Target, glycosyl hydrolase 108: MATTDNPLIARVIDAILRAEGGYVNDPQDKGGETNYGITVAVARANGYTGPMRDLPVEVARAIYMARYITKPKFDQVLAIHAGIGAEVIDTGVNMGPHRAAEFLQRWLNGFNDTGARYPALFVDGRLGTQSLGALASFLTWRGQDGATVLLRALNGLQAARYLEITEANKTQRRFLFGWIKERVAM

Starting nanobody: DVQLVESGGGLVQPGGSLRLSCAASGFTSLINLMSWFRQAPGKEREFIGAIIWNLGTTYYADSEKGRFTISRDNSKNTLYLQMNSLRPEDTAVYYCAARVPRSPYSSDFKVYWGQGTLVTVSS

The site is mostly helical, centred on target residues Q76 to G83 and T129 to Q144, with help from the N-terminal segment and the loop around R117. The nanobody meets it with all three CDR loops and part of its framework. Numbering is sequential along each chain and follows no antibody scheme.

All structures and binding outcomes here are computed predictions, not observations. Each round alters the baseline, the best design so far, which is initially the starting nanobody.

## Round 1: S106R and F109R

Q: Relative to the baseline, is the S106R/F109R variant a tighter or a looser binder?

A: Far looser, by prediction. In the baseline's CDR3, S106 grazes target A82, while F109 rests against target H81, G143, Q144 and A147. The variant has no reliable bound position. A charge may suit the ring's place poorly, but either arginine could be responsible.

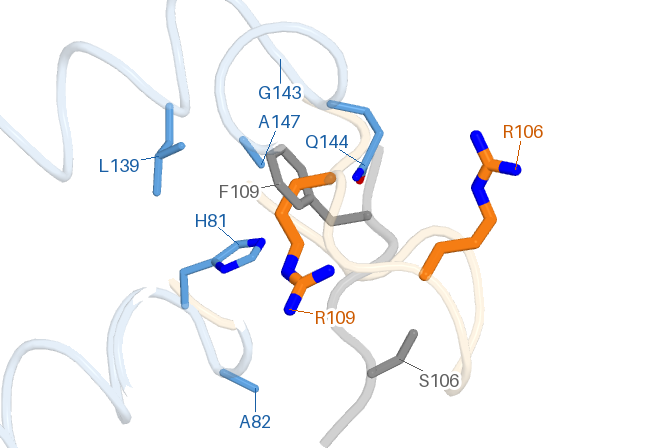
F109R and S106R overlaid on the baseline pose, with old side chains gray, new ones orange, and target residues, including H81, A82 and Q144, blue. Each close-up shows one of several predicted models, with close polar atoms joined by dashes; the text counts only contacts that most of the models share.

## Round 2: L33Q and V111Y

Q: Does the L33Q/V111Y variant bind more tightly than the baseline?

A: No, it is predicted to bind far less tightly. CDR1's L33 lies against target I80 and A136, and CDR3's V111 against target T140. The variant cannot be placed with confidence. Polarity on a nonpolar patch and crowding by tyrosine are both plausible causes.

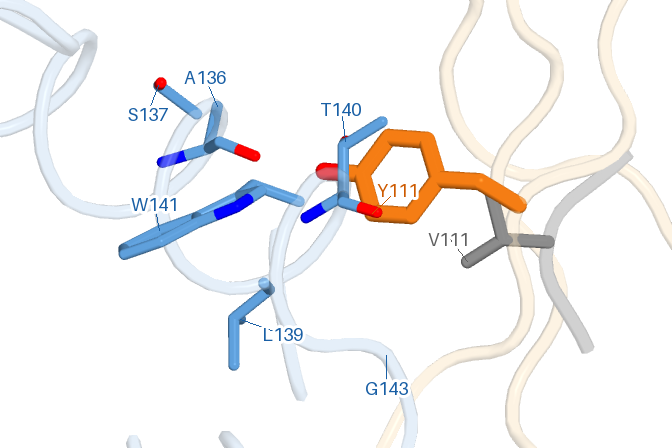
V111Y overlaid on the baseline pose, near target L139, T140 and W141.

## Round 3: L55G and F109L

Q: Is the L55G/F109L variant expected to keep, gain or lose binding?

A: It is expected to lose a great deal. Glycine removes a CDR2 side chain that brushes target A2, T3 and A79, while leucine replaces the ring beside target H81. No dependable complex emerges, and this round alone cannot separate the two changes.

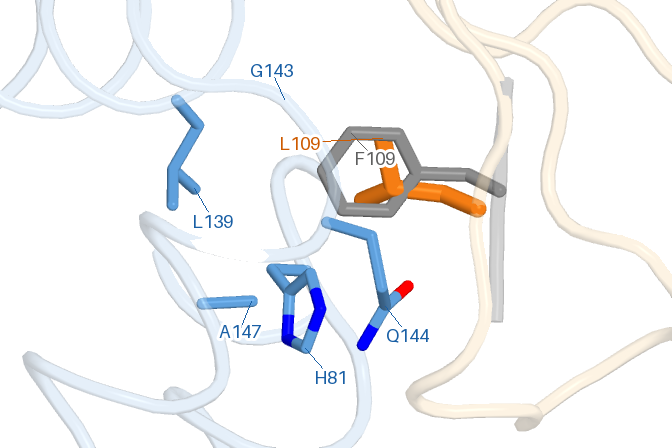
F109L with target H81, G143, Q144 and A147.

## Round 4: F109L

Q: Does F109L alone strengthen or weaken the complex?

A: It greatly weakens the modelled complex. The binding position is again uncertain, so F109L suffices for a loss like the previous one. Leucine is hydrophobic too, but its branched end may fit less well than a flat ring against target H81 and G143.

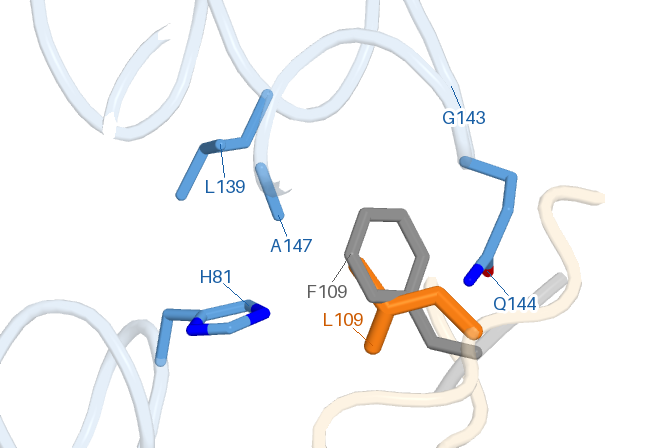
F109L beside target H81, L139 and Q144.

## Round 5: T57I and F109V

Q: Is the interaction likely to be reinforced by T57I and F109V?

A: Yes, it is predicted to be reinforced, and both changes enter the baseline. In CDR2, I57 keeps threonine's light contact with target Q76 and also grazes target T3. V109 gives up the ring's packing but retains its backbone hydrogen bond to target Q144.

Elsewhere, binder D108 gains a hydrogen bond to target Q144 and binder F47 meets target Y118. Binder N32 and R99 lose hydrogen bonds to the target backbone, and binder Y105 leaves target N6. This mixed exchange does not clearly explain the gain, and neither change can take sole credit.

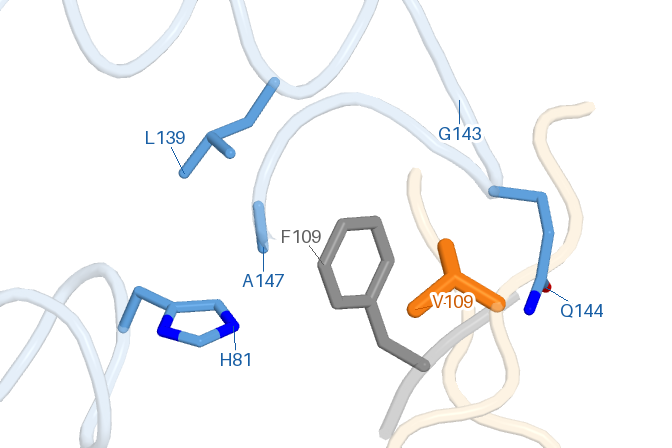
F109V with target H81, G143 and Q144.

## Round 6: L55I and Y59T

Q: Is the L55I/Y59T variant a tighter or a looser binder than the baseline?

A: Much looser, in the model. In CDR2, L55 lies against target M1, while Y59 hydrogen-bonds to target Q76 and covers target I80, L132 and G133. The variant finds no convincing placement. Threonine may suit that surface poorly, though L55I could also contribute.

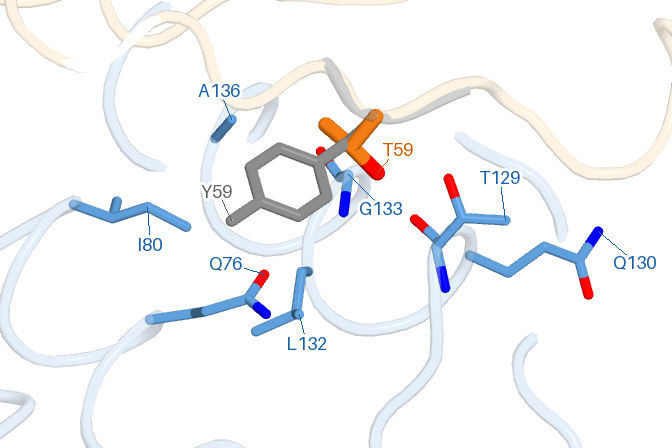
Y59T overlaid on the baseline pose, near target Q76, I80 and L132.

## Round 7: I52M and S107G

Q: Do I52M and S107G make the nanobody bind more tightly?

A: No, predicted binding is far weaker. CDR2's I52 sits against target A79 and I80, and CDR3's S107 only skims target Q144. The variant's contacts cannot be read reliably. Methionine is longer than isoleucine and glycine loosens the backbone, so either might disturb the fit.

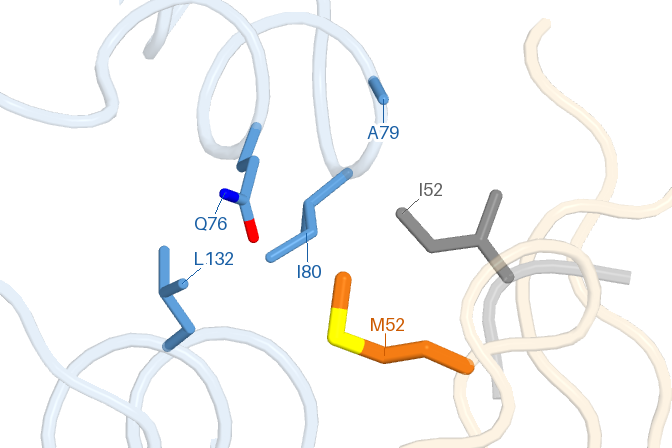
I52M beside target Q76, A79 and I80.

## Round 8: I52L and Y59F

Q: Should we expect the I52L/Y59F variant to keep, gain or lose binding?

A: A large loss is expected, with no trustworthy bound structure. Leucine shifts the branch point beside target A79 and I80, and phenylalanine lacks the hydroxyl for bonding to target Q76. Their separate effects are unknown, but even conservative changes can be costly as a pair.

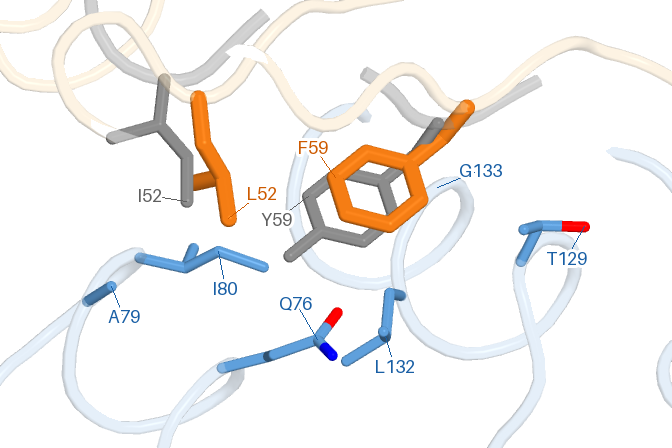
Y59F and I52L with target Q76, A79, I80 and L132.

## Round 9: I52N and V109F

Q: Do I52N and V109F strengthen or weaken the complex?

A: They weaken it, as computed. Binder N52 trades nonpolar packing for a hydrogen bond to the backbone of target A79. F109 recovers its broad packing, and binder N32 and R99 regain their bonds, but the contacts that binder F47 and D108 acquired in round 5 disappear. Losing the hydrophobic cover on target I80 may outweigh the gains, although I52N is not isolated.

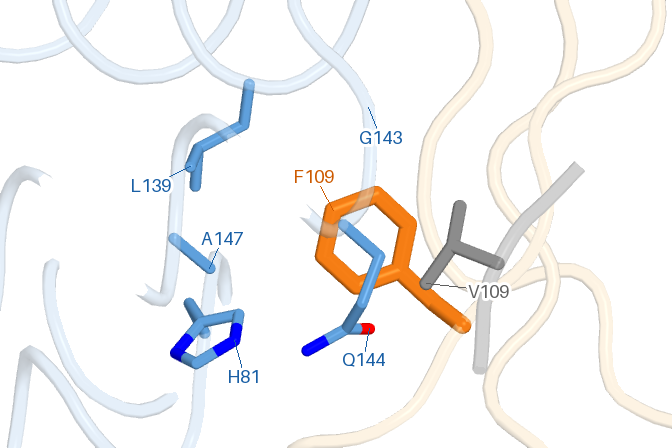
V109F with target H81, L139, Q144 and A147.

## Round 10: V109L

Q: Is V109L likely to reinforce the interaction?

A: No, it is predicted to undermine it severely. L109 just reaches target H81, and both its backbone and binder D108 lose their hydrogen bonds to target Q144, although binder N32 regains one to target A79. Leucine now fares badly in two backgrounds. Since it lies between valine and phenylalanine in size, shape is the likelier problem.

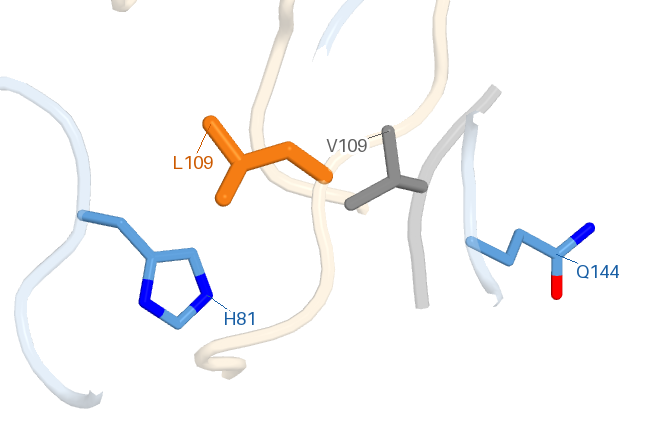
V109L beside target H81 and Q144.

## Round 11: L33F

Q: Compared with the baseline, is the L33F variant a tighter or a looser binder?

A: Far looser, the model predicts. This CDR1 position contacts target A136 before and after, while the bond from binder D108 to target Q144 disappears. The larger ring may displace the nanobody, but the contacts hardly account for so large a drop.

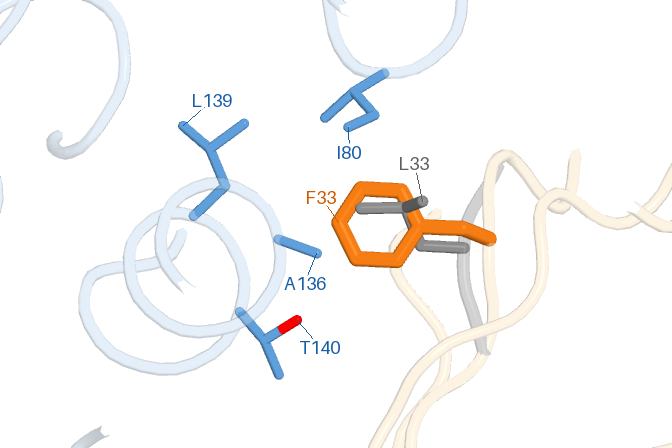
L33F with target I80, A136 and L139.

## Round 12: R99L

Q: Does the R99L variant bind more tightly than the baseline?

A: Yes, it is predicted to, and R99L is carried forward. In CDR3, R99 leans on target L139, whereas L99 engages both I80 and L139 of the target. An uncharged, oily side chain probably suits this nonpolar pair better.

Binder N32, I52 and L55 also gain packing against target I80, Q76 and T3, respectively. The framework gives up some contact: F37 with target S137, E44 with target T114, and F47's backbone bond to target R117.

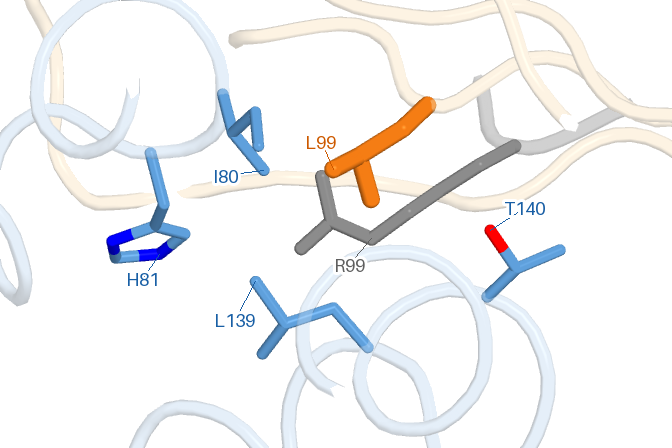
R99L with target I80, H81 and L139.

## Round 13: S106M and D108Q

Q: Is the S106M/D108Q variant expected to keep, gain or lose binding?

A: It is expected to lose binding. Before and after, these CDR3 positions only brush target A82 and Q144, respectively. Binder Y105 loses its hold on target D5, however, and binder L55 leaves target T3, suggesting an indirect cost through loop positioning.

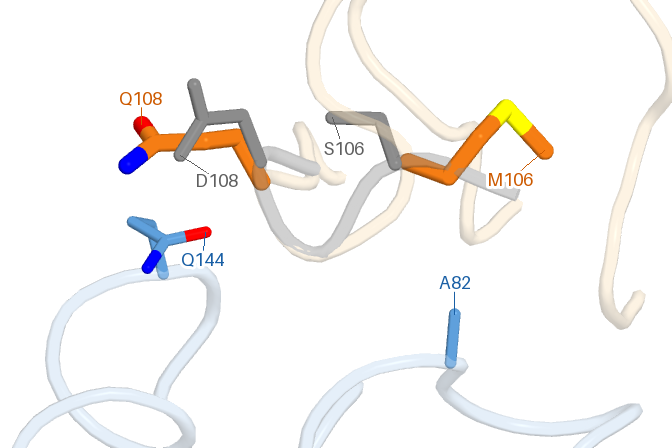
S106M and D108Q beside target A82 and Q144.

## Round 14: N32L and S107R

Q: Do N32L and S107R strengthen or weaken the complex?

A: They weaken the predicted complex. In CDR1, leucine cannot make N32's hydrogen bond to the backbone of target I80, and it packs only loosely. R107 keeps the backbone bond to target H81 but exchanges serine's bond to target G83 for packing. Binder Y105 also loses its bond to target D5, while binder E44 gains one to target T114. The net loss of polar anchors may explain the result.

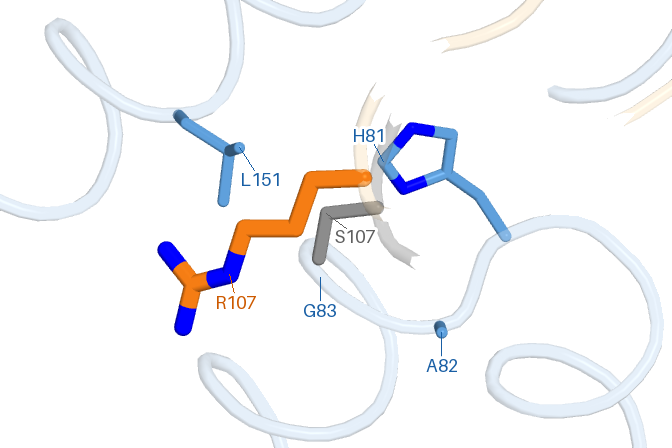
S107R with target H81, A82 and G83.

## Round 15: G56S

Q: Is the interaction likely to be reinforced by G56S?

A: No, the prediction leaves it about as it is, and the baseline keeps G56. This CDR2 glycine scarcely meets target M1, and serine makes no persistent contact, as fits a peripheral position.

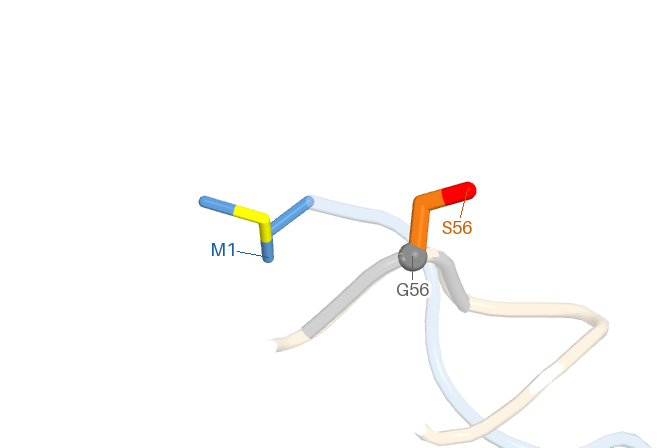
G56S with target M1.

## Round 16: Y105F

Q: Is the Y105F variant a tighter or a looser binder than the baseline?

A: Neither; predicted affinity is about the same, and Y105 stays. Either CDR3 ring lies against target D5, N6 and P7. Only tyrosine hydrogen-bonds to D5, so that bond appears to add little.

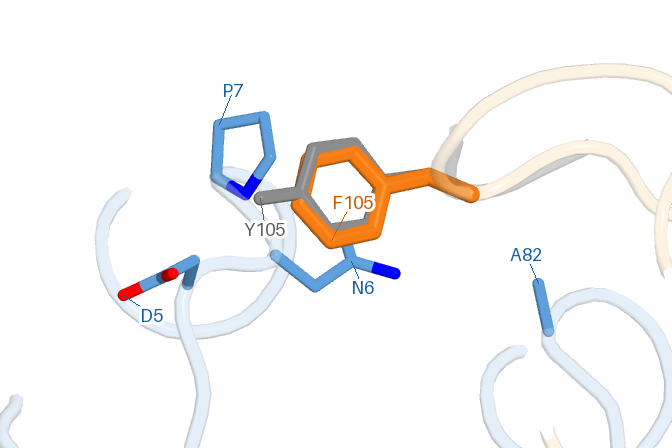
Y105F beside target D5, N6 and P7.

## Round 17: Y59P

Q: Does the Y59P variant bind more tightly than the baseline?

A: No, about as tightly in the model, so Y59 stays. Proline loses the hydrogen bond to target Q76 but still contacts target T129, L132 and G133. Binder L55 gains packing against target Q76 and A79, and binder Y60 a backbone bond to target T129, which may compensate.

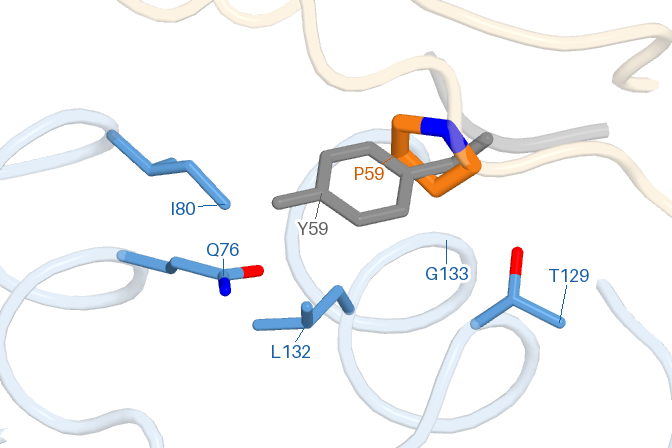
Y59P with target Q76, T129, L132 and G133.

## Round 18: Y59W

Q: Should the Y59W variant keep, gain or lose binding?

A: It is predicted to lose binding. Tryptophan reaches target I80 and A136 but gives up the bond to target Q76 and contact with target G133. Because proline manages without that bond, the bulky ring's fit is the more plausible cause.

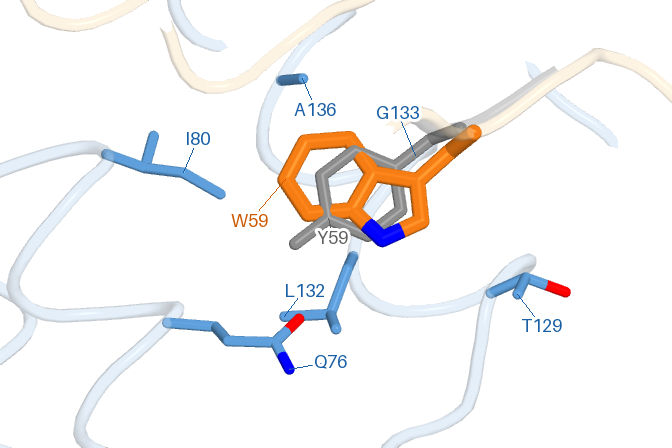
Y59W with target I80, T129, L132 and A136.

## The resulting design

The best design comes from round 12, carries T57I, R99L and F109V, and is predicted to bind far better than the start.

Final nanobody: DVQLVESGGGLVQPGGSLRLSCAASGFTSLINLMSWFRQAPGKEREFIGAIIWNLGITYYADSEKGRFTISRDNSKNTLYLQMNSLRPEDTAVYYCAALVPRSPYSSDVKVYWGQGTLVTVSS

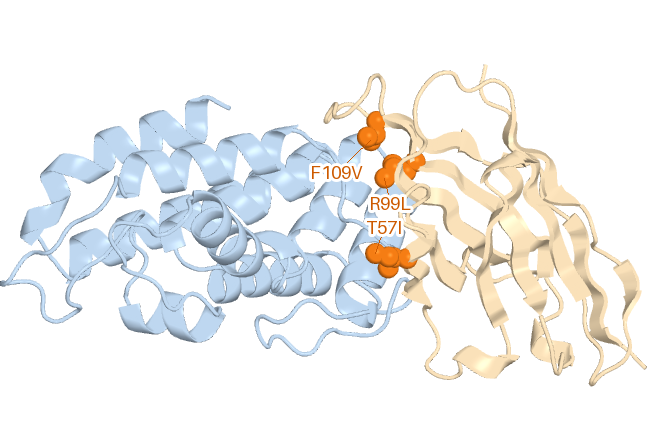
The whole final complex, with the target pale blue, the binder pale orange and the changed side chains as orange spheres.

## What this target wants

The predictions favor nonpolar side chains of moderate size around target I80, A136 and L139, supplied by binder L33, I52 and L99. Leucine at 99 is the only gain traced to a single change. Valine at 109, whose backbone bonds to target Q144, is favored together with isoleucine at 57.

Around this core, the favored design keeps the small polar N32 and S107 for bonding to the target backbone, and F37, V111 and W113 against target T140. Binder position 59 accepts tyrosine or proline, 105 tyrosine or phenylalanine, and 56 glycine or serine.

The predictions argue against leucine at binder position 109, phenylalanine at 33 and tryptophan at 59. Replacing binder N32, I52, S106, S107 or D108 also looks unfavorable, though that evidence comes only from paired changes.